Student: A tryptophan stands out in this mostly helical site on a bacterial GTP pyrophosphokinase. The target sequence is: MNFADTSSGPDWATLLEKAILLATQAHQGQRQKDGSPYILHPLHLMAQLDGTDAQLVAVLHDVVEDTAITMTDLVDLGLPDAVIAALQLLTHDEAMPYEAYIRQIADNPLARRVKLADLTHNMDIRRLPAVTAKDMARLQKYHQAWQFLQNAEY

The starting design, a 69-residue minibinder, is: SDKFFERVDELGVDLADIPLEDAKKVIRILAKVYLEKDMPGKYTEEEKQEIIDEGIERVEKKHEEKLNQ

Structure prediction before any mutation:
Amino acid sequence: MNFADTSSGPDWATLLEKAILLATQAHQGQRQKDGSPYILHPLHLMAQLDGTDAQLVAVLHDVVEDTAITMTDLVDLGLPDAVIAALQLLTHDEAMPYEAYIRQIADNPLARRVKLADLTHNMDIRRLPAVTAKDMARLQKYHQAWQFLQNAEY
Amino acid sequence: SDKFFERVDELGVDLADIPLEDAKKVIRILAKVYLEKDMPGKYTEEEKQEIIDEGIERVEKKHEEKLNQ
């Protein structure tokens, strides 16, 4: 008998622990703008969200975009299909215009919830060592995306 | 239980290195998943709360110890 035949779900605690370990290793050496370890951002998002699916997406959301880990590696970790689908949407291909990227996220409730948390954290200017003109331009972009995603539930 | 805390120790991140309020939430999330999804029906609500409270206490202690280094 394999796992698909048992009607039991995944071992959620083990899967979340594997995801945290993988993200920690993949982001090793990466820093946030204030010099702190980059992994603190995914862990912060995880801490803000309810539901294990959202927590898995949050902790892994930048792993493909910012590290050598591939979506195939995440499939091999045993993540549920809904988590994989949300992670695919959250991984921004720079060839795609940012507005189109955000629009795709709006159609997936799981990706939308995580992206709203991500935008909220990115818009917290208290995390910046200084607020430059470039930071202000990014804030405007993030706020527009946040407004769009917030209103998509109407 | 001691098994839950052993798993927390194997996470690959020192919870004392993240802000205390985030570390507490991470412990609550991990405990909730362990107790409710992986161990359903095995603990009373009072026992579950005791495990969560111990996890919070351990995180607070680790943060205090790090401040004293």

How do the two fit together?

Tutor: Every structure and outcome here is computed by a model, and none has been checked by measurement. The binder's first helix lies against target residues including E17 and I20. Its second runs from target H44, past M46 and A47, to the tryptophan, W12. Each variant is made from the best design so far, the reference, and compared with it.

Student: What does D22E do to the binder? Its D22, in the second helix, hydrogen-bonds to target H44.

Tutor: Predicted affinity falls. The variant cannot be placed reliably on the target, so whether the longer side chain disturbs that bond is unclear.

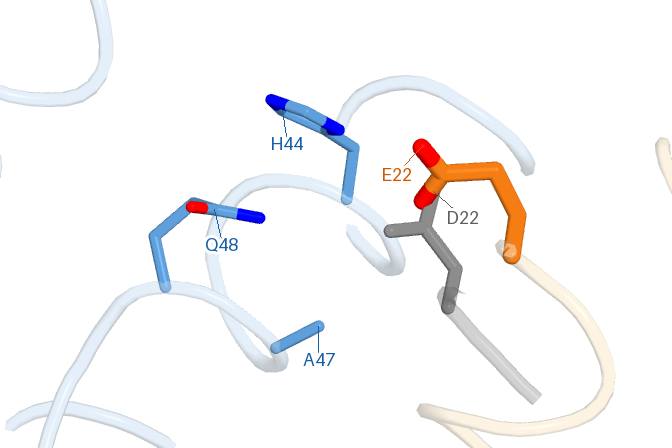
D22E beside target H44, A47 and Q48, with the old side chain gray, the new one orange and target residues blue. Only one of the repeated predictions is pictured each time, with dashes for its possible hydrogen bonds; the text goes by what most predictions agree on, which may be fewer bonds.

Student: And D38F? Binder D38 touches target D11 and A13 and hydrogen-bonds to the backbone of W12 and A13.

Tutor: It is predicted to destabilize the complex. No dependable pose emerges, but phenylalanine cannot make those hydrogen bonds, which may outweigh removing a negative charge near target D11.

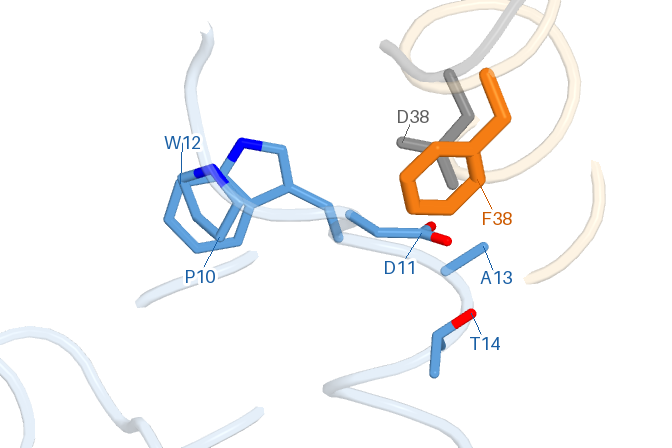
D38F laid onto the earlier pose, near target D11, W12 and A13.

Student: D22E/E50K changes the partner of target H44 again, plus a third-helix residue with no lasting contact. What happens?

Tutor: The pair is expected to reduce affinity, as D22E alone is. Its placement is too uncertain to show why.

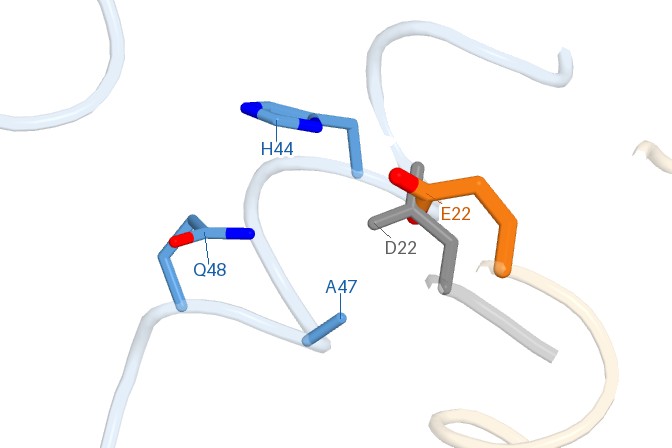
D22E near target H44, A47 and Q48.

Student: How about K3E/D22L? Binder K3, in the first helix, makes no regular contact, while D22 has its bond to target H44.

Tutor: Predicted affinity rises, and this becomes the reference. Binder L22 rests against target L43, and E3 stays free. Elsewhere, binder P19 gains target L40 and binder V33 gains target T52, though some contacts lapse. The new hydrophobic packing may help, but neither substitution is isolated.

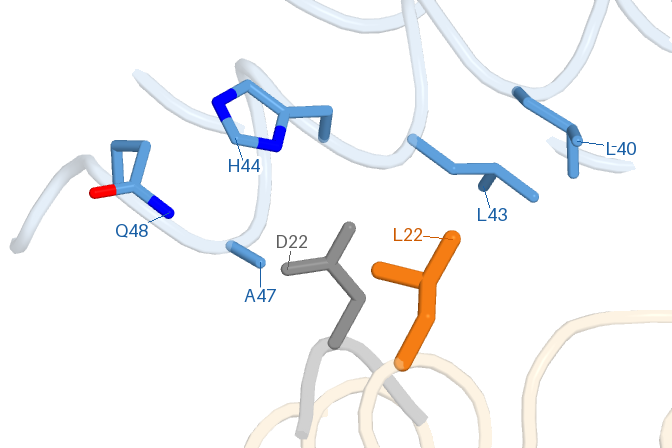
D22L among target L40, L43, H44 and A47.

Student: What of D38N/P40N? Binder D38 holds the target backbone at W12 and A13, and P40 sits in a loop without a steady partner.

Tutor: Predicted affinity falls sharply, with no trustworthy pose. Asparagine may accept those hydrogen bonds less well, or losing proline may loosen the loop.

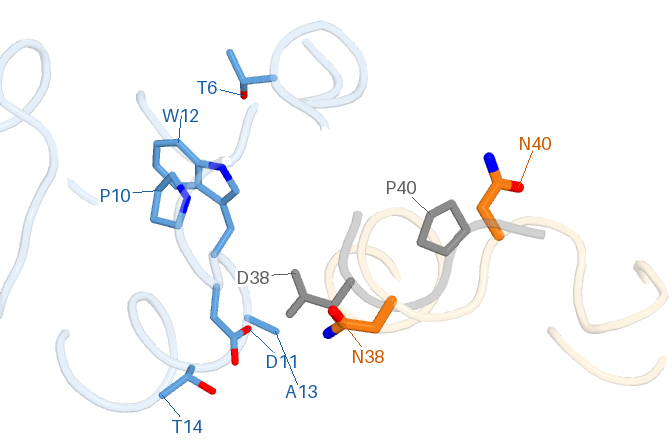
D38N/P40N near target D11, W12 and A13.

Student: And L22E, replacing the leucine that touches target L43?

Tutor: It is predicted to destabilize the complex greatly. The new contacts are unresolved, so I can only say that glutamate fares poorly in this reference.

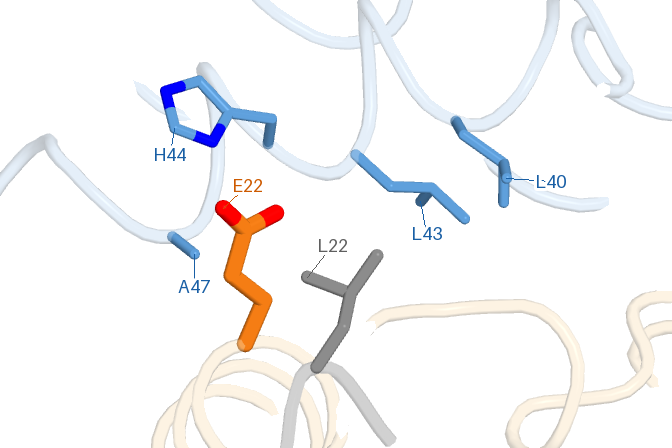
L22E beside target L40, L43 and H44.

Student: In E10Y/K25A, binder E10 has no stable contact and K25 leans on target A47. How does that fare?

Tutor: A large loss of affinity is expected, and the binder's position is uncertain. Alanine may be too short to reach target A47, but the tyrosine in the first helix could also be responsible.

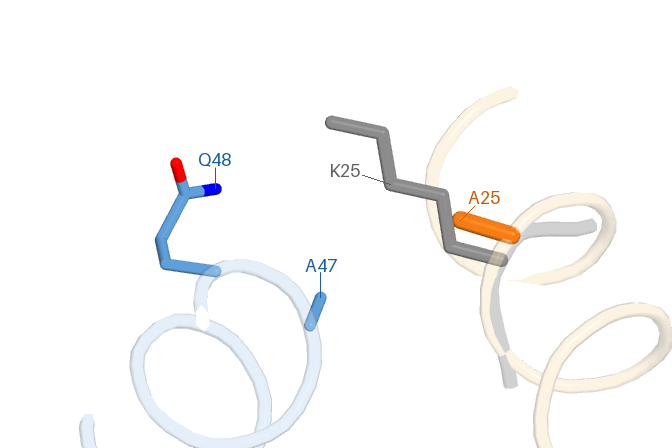
K25A laid onto the earlier pose, near target A47 and Q48.

Student: E6D/E60K alters the first and third helices, where neither residue consistently meets the target. Does it matter?

Tutor: Predicted affinity drops steeply. There is no reliable pose, and the contacts don't explain the loss.

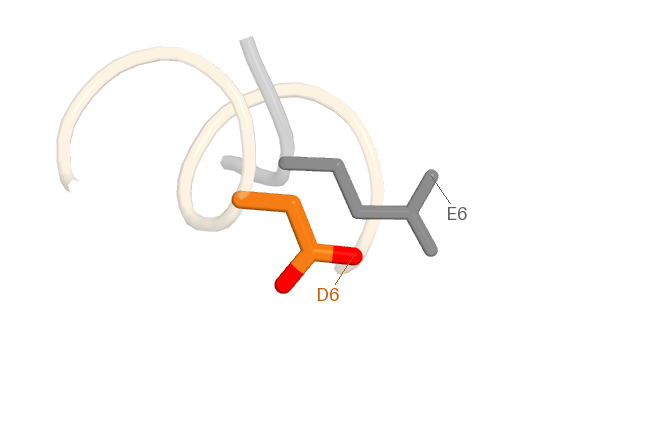
E6D, with no target residue close enough to draw.

Student: D14V/K61E also alters first- and third-helix residues without lasting contacts. What follows?

Tutor: It is predicted to stabilize the complex, so the reference now carries K3E/D14V/D22L/K61E. Binder V14 settles against target L21 and T24, and binder L11 regains target I20, while E61 has no steady partner. Valine plausibly extends the hydrophobic interface, although K61E may contribute.

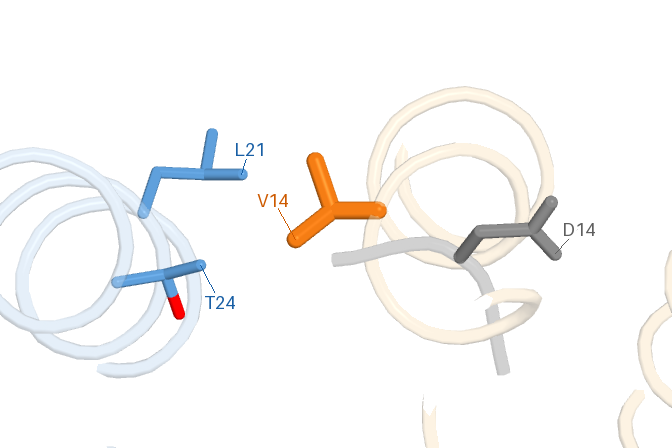
D14V beside target L21 and T24.

Student: What does L22E do in this reference, where the leucine touches target L40 and L43?

Tutor: It is expected to enhance affinity greatly, and it is carried forward. Binder E22 keeps only target L40. Binder V26 gains target I20, V33 trades target T52 for A13, and binder K25 leaves target A47. These changes don't clearly explain the reversal, but the effect of glutamate appears to depend on the D14V/K61E background.

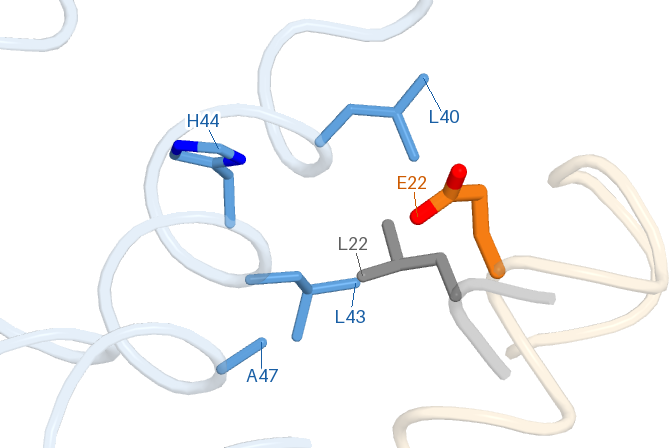
L22E with target L40, L43, H44 and A47.

Student: And L11H? Binder L11, in the first helix, lies against target E17, I20 and L21.

Tutor: Predicted affinity falls a long way. Histidine hydrogen-bonds to target E17 but gives up I20 and L21. A polar bond probably cannot repay the lost hydrophobic packing.

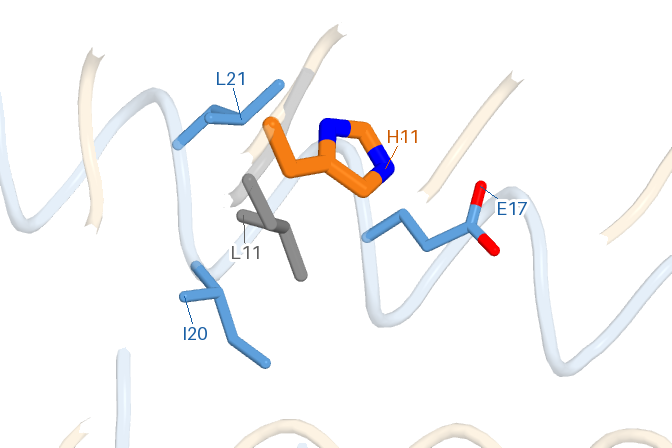
L11H near target E17, I20 and L21.

Student: What about Y34M/K37T in the second helix? Binder Y34 touches target A13, and K37 lies on target W12.

Tutor: That is predicted to destabilize the complex severely. Threonine still meets W12, while methionine only grazes A13. The smaller side chains may cover this end of the site less well, though their effects can't be separated.

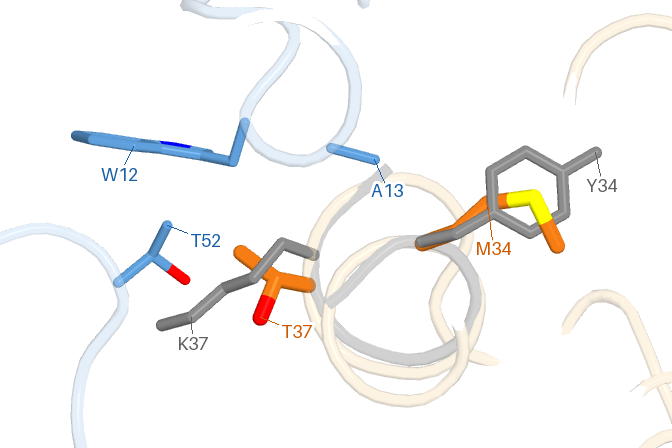
Y34M/K37T near target W12, A13 and T52.

Student: V14T/K42L changes the valine on target L21 and T24, and a loop lysine with no regular contact. What is the result?

Tutor: It is expected to reduce affinity. Threonine keeps both contacts, and binder L42 gains none. A hydroxyl may suit the surface of target L21 less than a methyl does, or the loop substitution may carry the cost.

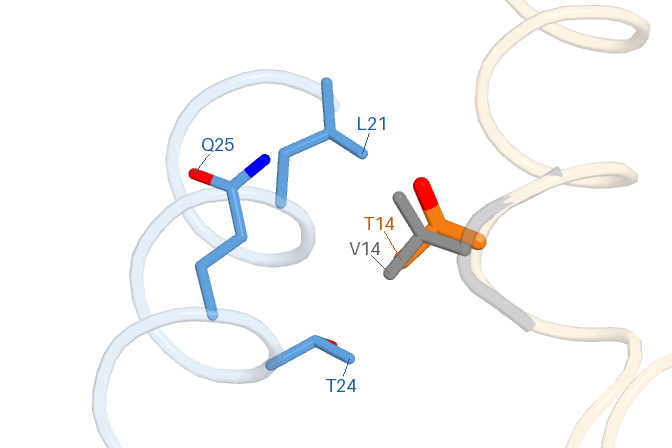
V14T beside target L21, T24 and Q25.

Student: And Y34F/D38R? Binder Y34 rests on target A13, and D38 bonds to the target backbone at W12 and A13.

Tutor: Predicted affinity falls sharply, and the binder shifts. Its R38 touches target A13 and forms a salt bridge with target E17, which binder F34 merely brushes. The backbone bonds are gone, and binder L11 loses target E17 and I20. Those losses likely outweigh the new charge pair.

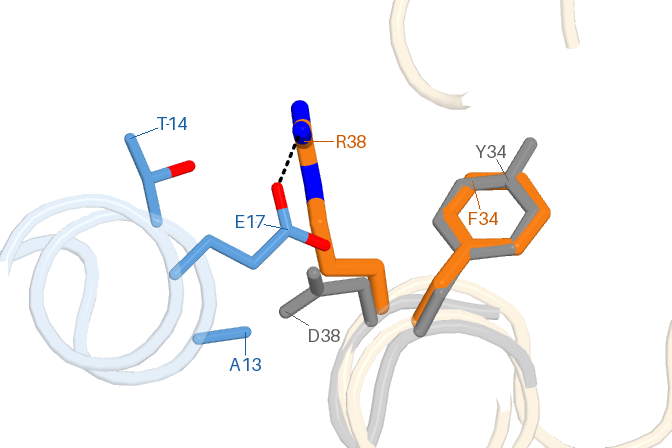
Y34F/D38R near target A13, T14 and E17, with the old binder laid onto the new pose.

Student: How does I29V/L30N fare? In the second helix, I29 meets target M46 and A47, and L30 meets target A13, L16 and E17.

Tutor: It is expected to reduce affinity greatly. Valine keeps its partners and adds target Q55, whereas asparagine hardly reaches the leucine's. That suggests lost nonpolar packing at binder position 30, without isolating it.

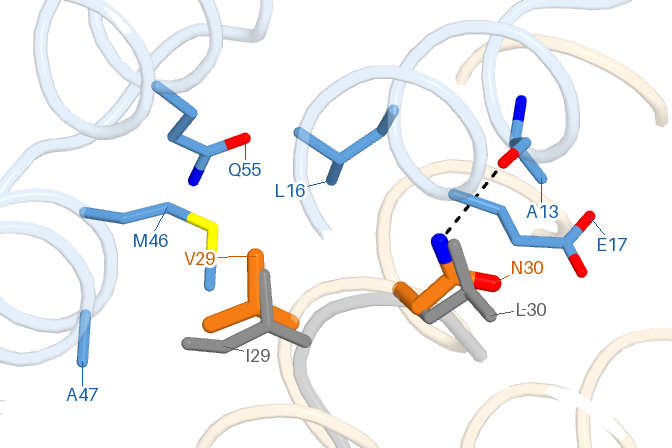
I29V/L30N among target A13, L16, E17, M46 and A47.

Student: What about L11M/D17L? Binder L11 sits on target E17, I20 and L21, and binder D17 just skims target P37.

Tutor: The pair is predicted to destabilize the complex strongly. Methionine keeps the same partners, and binder L17 has no steady one. Binder L30 gains target I20 as V26 loses it, and binder L30 and Y34 both leave target A13. Disturbed packing along the second helix may be the cause.

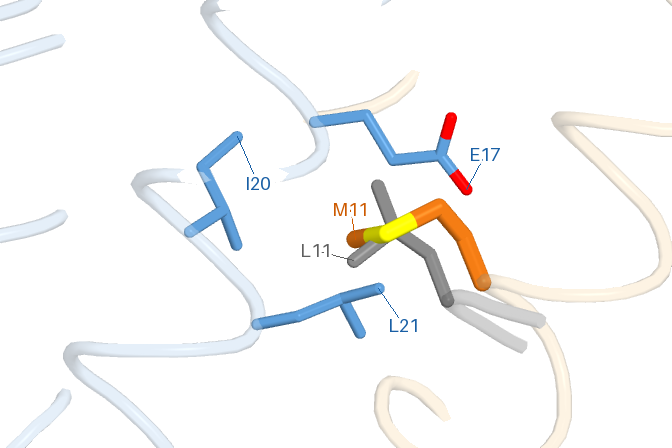
L11M beside target E17, I20 and L21.

Student: And R7L/I18Y? Binder R7 lies along target T14 and E17, and the loop residue I18 touches target L40.

Tutor: Predicted affinity drops steeply. The binder adopts a different pose in which neither new residue holds a contact, so one or both originals probably help to position it.

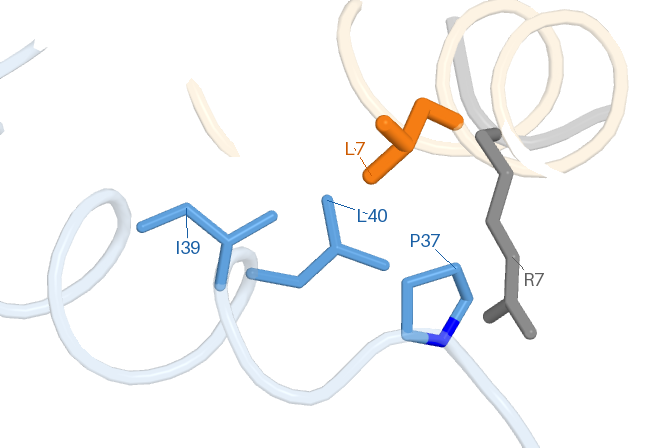
R7L with target P37, I39 and L40, the old binder laid onto the new pose.

Student: What does I29L do, given that the isoleucine touches target M46 and A47?

Tutor: Predicted affinity is essentially unchanged, and the reference stays. Leucine keeps target M46 and exchanges A47 for Q55, apparently an even trade between similar side chains.

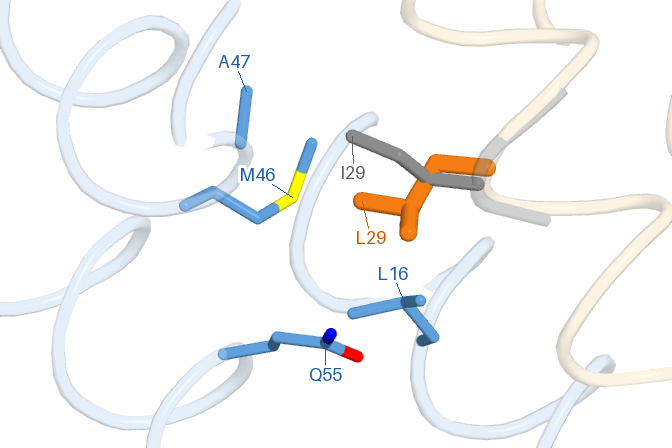
I29L near target M46, A47 and Q55.

Student: Which design comes out best overall?

Tutor: The one carrying K3E/D14V/D22E/K61E, whose predicted affinity is far above the start's and whose interface is modelled with confidence: SDEFFERVDELGVVLADIPLEEAKKVIRILAKVYLEKDMPGKYTEEEKQEIIDEGIERVEEKHEEKLNQ

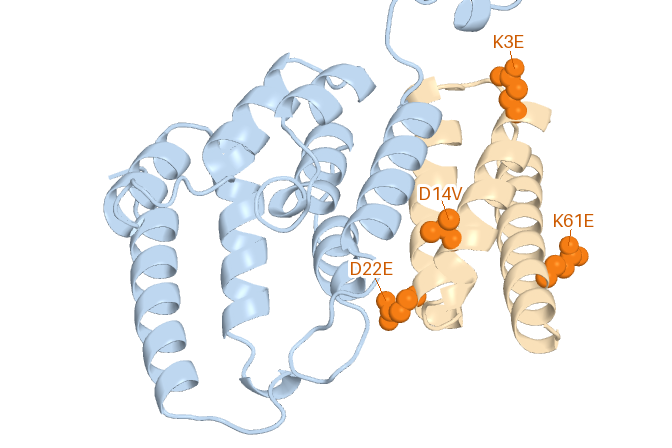
The final complex, with the target pale blue, the binder pale orange and side chains that differ from the start as orange spheres.

Student: So what does this target want from a binder?

Tutor: The predictions favor a nonpolar face spread over two helices. In the first, binder L11 and V14 cover target I20, L21 and T24, with R7 alongside on target T14 and E17. In the second, binder V26, L30 and isoleucine or leucine at 29 cover the patch around target L16, L43 and M46. Between the helices, binder I18 and P19 meet target L40.

Around target W12 and A13, the predictions favor keeping binder V33, Y34 and K37 for packing, and aspartate at 38 for backbone hydrogen bonds, despite nearby target D11. Glutamate at binder position 22 is favored only with D14V/K61E present. Polar replacements at binder positions 11, 14 and 30 and bulky ones at 38 look best avoided, though much of that evidence comes from paired substitutions.